Target, holo-[acyl-carrier-protein] synthase from Candidatus Kaiserbacteria: MGKIAAPLGIGVDIEEIKRFRGKKLPRDERFLKTIFTPRELTYCFGKSDPGSHLAARFAAKEAAWKALTAAKKLNSHLAPFLRDVEILNETNGVPRMTFFSPKLRMRSASVSLAHSRTYAIAIVCVS

Starting design, a 63-residue minibinder: MKKITLEDLVKFLKEQGLDEIADIIVDQFEGVKEKLDDDESEEEYDELLSEFAKNVKKMLKNQ

The site was a largely hydrophobic face of target strands, including I10 to I14, S110 to H115 and Y119 to C125, flanked by the N-terminal tail and the S116 to T118 loop. The binder's first helix met the tail, its second lay along target I10 to I14, and its third ran from the loop to target S110. All structures and outcomes here were computed, and none was tested in the laboratory.

## Mutant 1

With L18V, F29L, L48K and L60V, the modelled interface deteriorated sharply. No reliable pose emerged. Binder L48 had rested against target A114 to S116 and I121, where a charged lysine may be hard to bury, though any of the edits could have contributed. The start remained the working design.

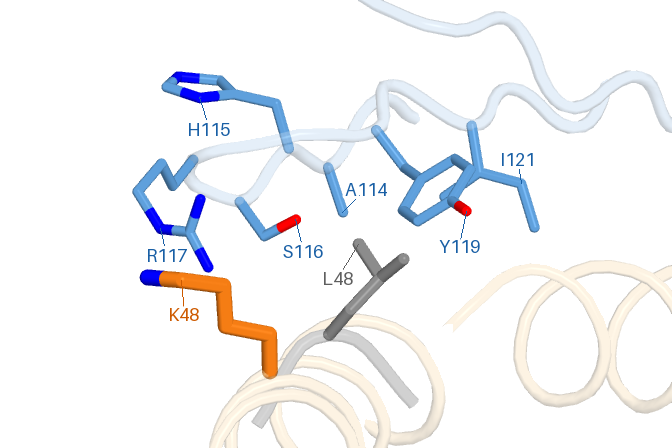
L48K overlaid on the earlier pose near target A114 to S116 and I121, with the old side chain gray, the new orange and target residues blue. In every panel, a dashed line is a polar contact in that particular model; a bond that most other predictions lack is treated as absent in the text.

## Mutant 2

L48T and E51D made binding far less likely, by the model, and were dropped. The binder could not be placed with confidence. Both edits shortened third-helix side chains beside target A114 and H115, and threonine and aspartate also suit helices poorly.

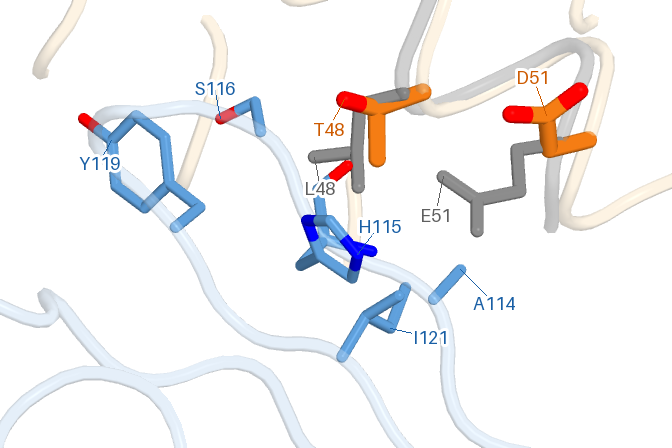
L48T and E51D near target A114, H115 and I121.

## Mutant 3

The modelled interface deteriorated with Q16S and I25M, so neither was kept. Binder Q16 had hydrogen-bonded to the backbone of target I4, and binder I25 had touched target V12. Without a dependable pose, the cause stayed unclear.

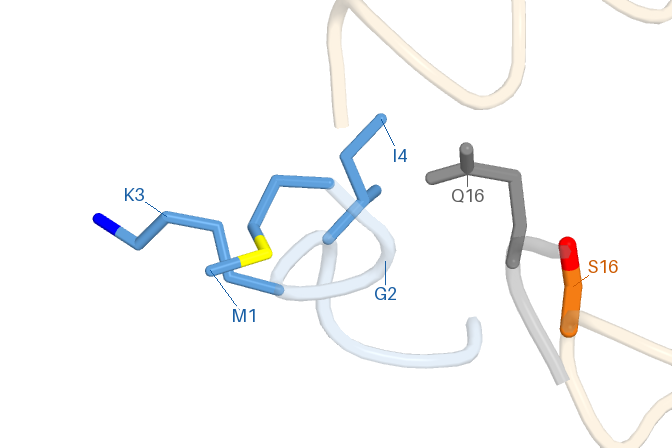
Q16S beside target M1 to I4.

## Mutant 4

Q16N and F29L greatly improved the modelled interface, giving a new working design. Binder N16 still touched target I4 but lacked glutamine's hydrogen bond, while L29 kept phenylalanine's partners, target I14 and I121. Binder I21 gained target P7, and Q28 traded target I14 for a hydrogen bond to target K66. These contacts did not readily explain so large a gain.

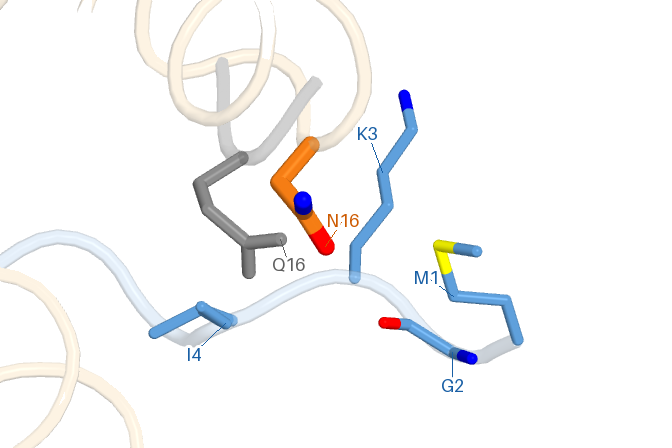
Q16N beside target M1 to I4.

## Mutant 5

Adding N16L, Q28A, G31E and V32I made the binder more likely to bind, by the model, and all were carried forward. Binder L16 lay against target M1 and I4, with a backbone hydrogen bond to I4. On the second helix, A28 gave up the bond to target K66, E31 reached target I14, and the larger I32 added target I121. Extra nonpolar contact and replacing a helical glycine may both have helped.

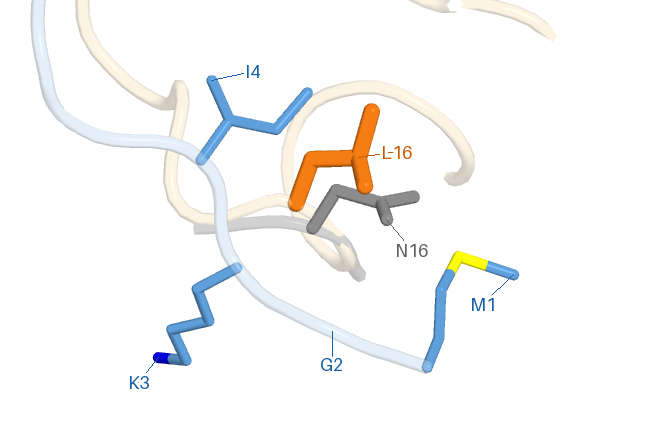
N16L near target M1 to I4, with the old binder overlaid on the new pose.

## Mutant 6

E51L and N55L caused a large deterioration in the modelled interface and were discarded. Both leucines touched more target residues, but binder N55's hydrogen bonds to target S112 and L113 vanished. The pose shifted, pulling binder L16 off the tail. Leucine's side chain cannot hydrogen-bond to a strand's backbone, and added packing apparently did not compensate.

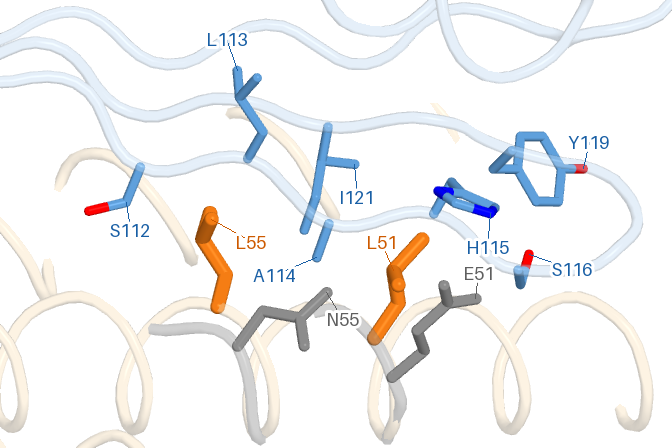
N55L and E51L near target S112 to S116, with the old binder overlaid on the new pose.

## Mutant 7

By the model, the mutant carrying E20N and E44V was much less likely to bind. Binder E44 had hydrogen-bonded to target S116, R117 and T118 and formed a salt bridge with R117; nonpolar valine merely touched S116. Binder N20 lost target I10, and the pose moved. Losing the loop anchor probably mattered, and the working design stood.

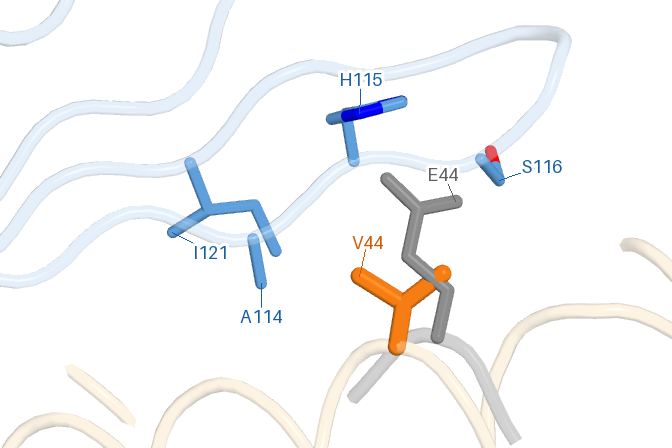
E44V near target A114 to S116, with the old binder overlaid on the new pose.

## Mutant 8

The modelled interface deteriorated markedly under E20D, I32V, F52Q and L60F, which were set aside. Binder F52 had covered target A114 and I121 to I123. Glutamine gained a hydrogen bond to target S112 but put a polar group on that hydrophobic patch. Binder D20 lost target I10 and V32 lost target Y119, while F60 reached target C125.

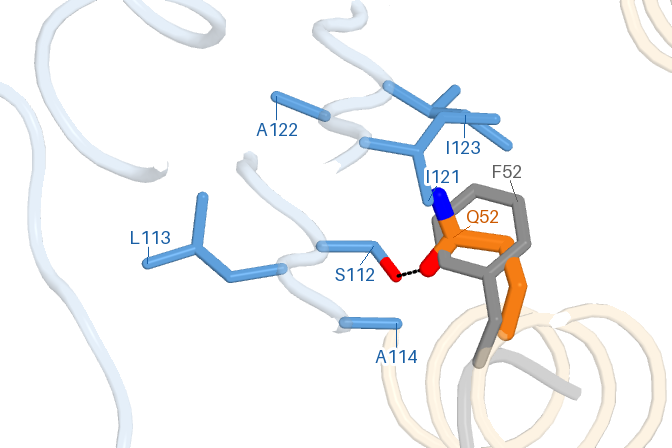
F52Q near target S112, A114 and I121 to I123.

## Mutant 9

E44R with L48R left the binder far less likely to bind, by the model, and both were rejected. No trustworthy pose was found. Two positive charges near target R117, one replacing its salt-bridge partner, would be expected to repel it.

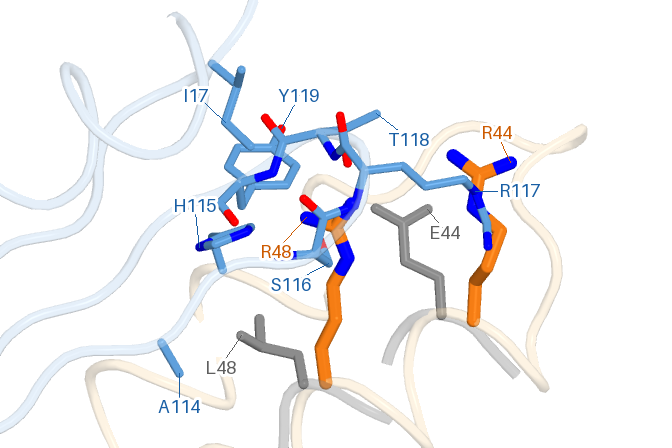
L48R and E44R overlaid on the earlier pose near target A114 to Y119.

## Mutant 10

After E15F and K35M, the modelled interface deteriorated, and neither edit stayed. Binder F15 only grazed the tail, and M35 touched target Y119 as lysine had, so the added hydrophobicity found little new to cover. Binder L16 lost target M1, and I32 lost target Y119.

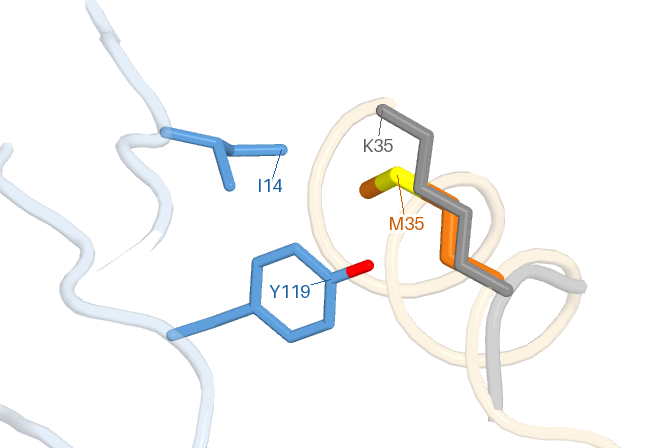
K35M near target I14 and Y119.

## Mutant 11

E15L, A28R, E44Q and E51Q together made predicted binding much less likely and were abandoned. The pose was uncertain. Glutamine keeps the shape of binder E44 but lacks its charge for target R117, while arginine at 28 may have crowded target V12 and I14.

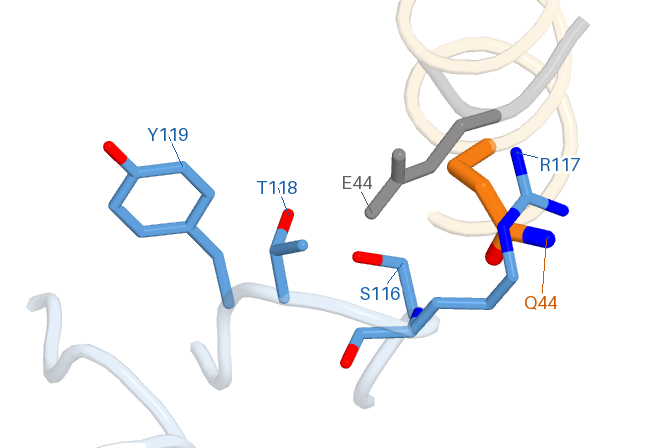
E44Q overlaid on the earlier pose near target S116 to Y119.

## Mutant 12

A steep deterioration of the modelled interface followed G17D, K35M, F52I and N55A, leaving the working design unchanged. No convincing pose remained. The edits removed both the binder's ring over target I121 to I123 and its amide beside the backbone of target L113, either of which could have been costly.

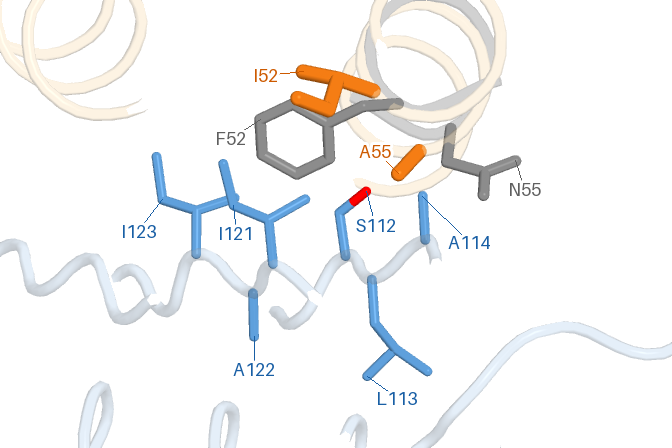
F52I and N55A overlaid on the earlier pose near target S112 to A114 and I121 to I123.

## Mutant 13

With L18Q, E20Y, K35R and F52L, binding became far less likely, by the model, and none was retained. Binder Y20 still touched target I10, but Q18 had no steady partner, R35 left target Y119, and the smaller L52 missed target A122. Binder I21 and L29 also lost target P7 and I121, respectively.

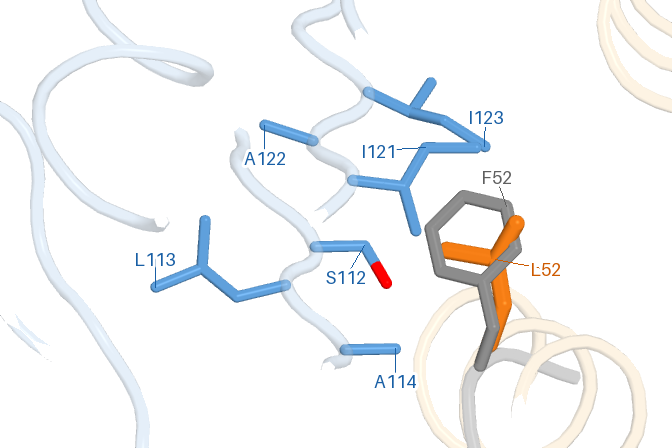
F52L near target A114 and I121 to I123.

## Mutant 14

L16M and F52L were dropped after the modelled interface deteriorated. Binder M16 preserved leucine's tail contacts, whereas L52 again missed target A122, and binder I21 and L29 suffered the same losses as before. The repetition suggested that leucine filled this patch less well than phenylalanine.

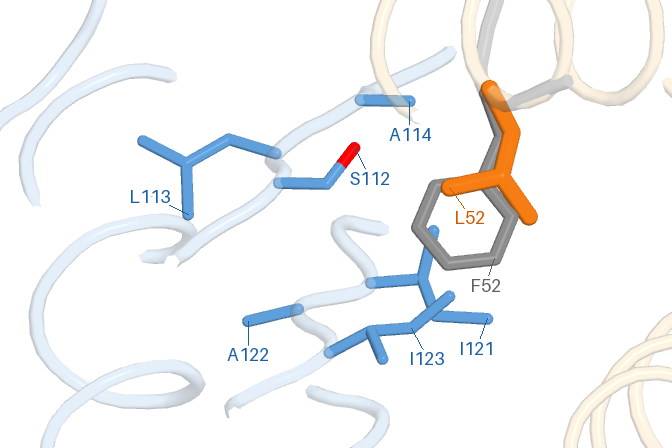
F52L near target S112 to A114 and I121 to I123.

## Mutant 15

Combining L48F and E51S made the binder much less likely to bind, by the model, so the working design held. The binder's placement was unreliable. Phenylalanine may have been too bulky against target A114 to S116, and serine too short to reach A114.

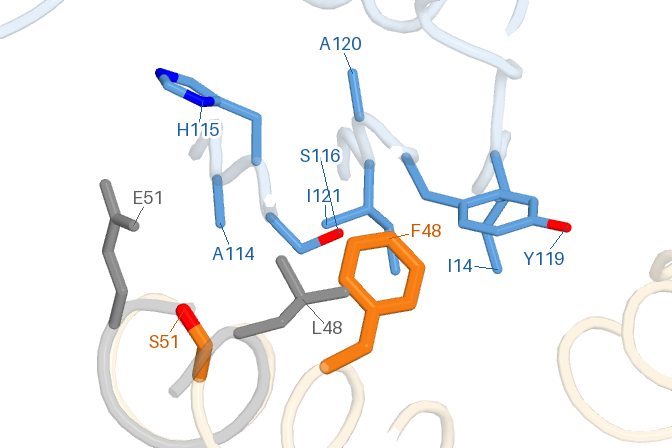
L48F and E51S near target A114 to S116 and Y119.

## Mutant 16

I24M and L49V improved the modelled interface and entered the working design. Binder M24 kept isoleucine's contacts with target I10 and V12 and added G11, whose lack of a side chain may leave room for a long, flexible neighbor. Position 49 had no steady target contact either way, though an indirect effect remained possible.

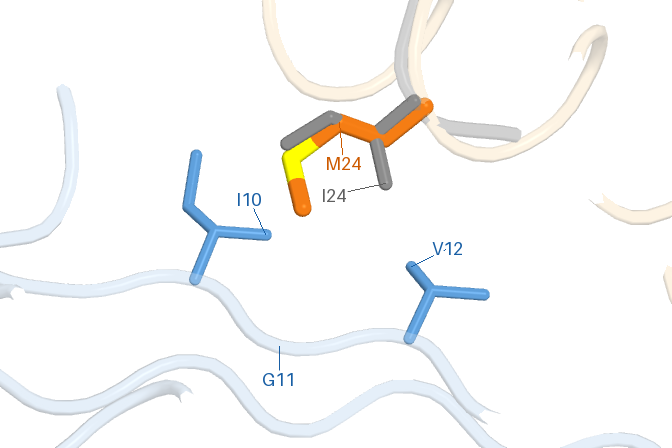
I24M against target I10, G11 and V12.

## Mutant 17

L9F and L16N left the modelled interface about the same and were not adopted. Binder F9, like leucine, made no steady target contact, while N16 lost its hold on target M1 and I4. Those tail contacts therefore seemed dispensable in this setting.

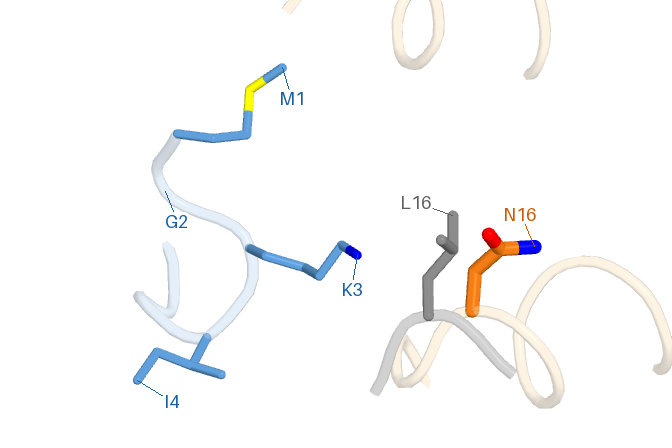
L16N beside target M1 to I4.

## What the target wants

The best design was mutant 16, carrying Q16L, I24M, Q28A, F29L, G31E, V32I and L49V relative to the start. Its modelled interface was confident and greatly improved.

Final design: MKKITLEDLVKFLKELGLDEIADMIVDALEEIKEKLDDDESEEEYDELVSEFAKNVKKMLKNQ

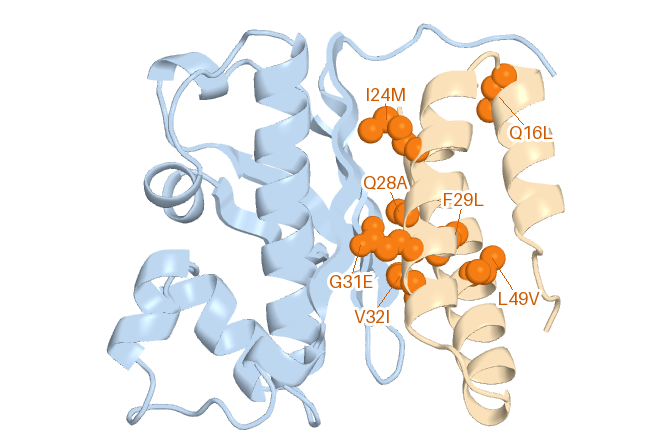
The final complex, with the target pale blue, the binder pale orange and side chains that differ from the start as orange spheres.

The predictions favored a hydrophobic center held between polar anchors. On the binder's third helix, that meant aromatic F52 over target A114 and I121 to I123, medium-sized L48 against target A114 to S116, acidic E44 at the R117 loop, and the N55 amide beside target L113. On the second helix, they favored nonpolar I21, M24, I25, L29 and I32 across the strands, while position 16 at the tail accepted leucine or asparagine.

The predictions argued against removing the charge at 44, changing size or polarity at 48, shrinking 52, or making 55 nonpolar. Mutants altering binder E20, K35 or E51 also fared worse. Because edits always came in groups, each preference is an inference, best supported where different mutants agreed.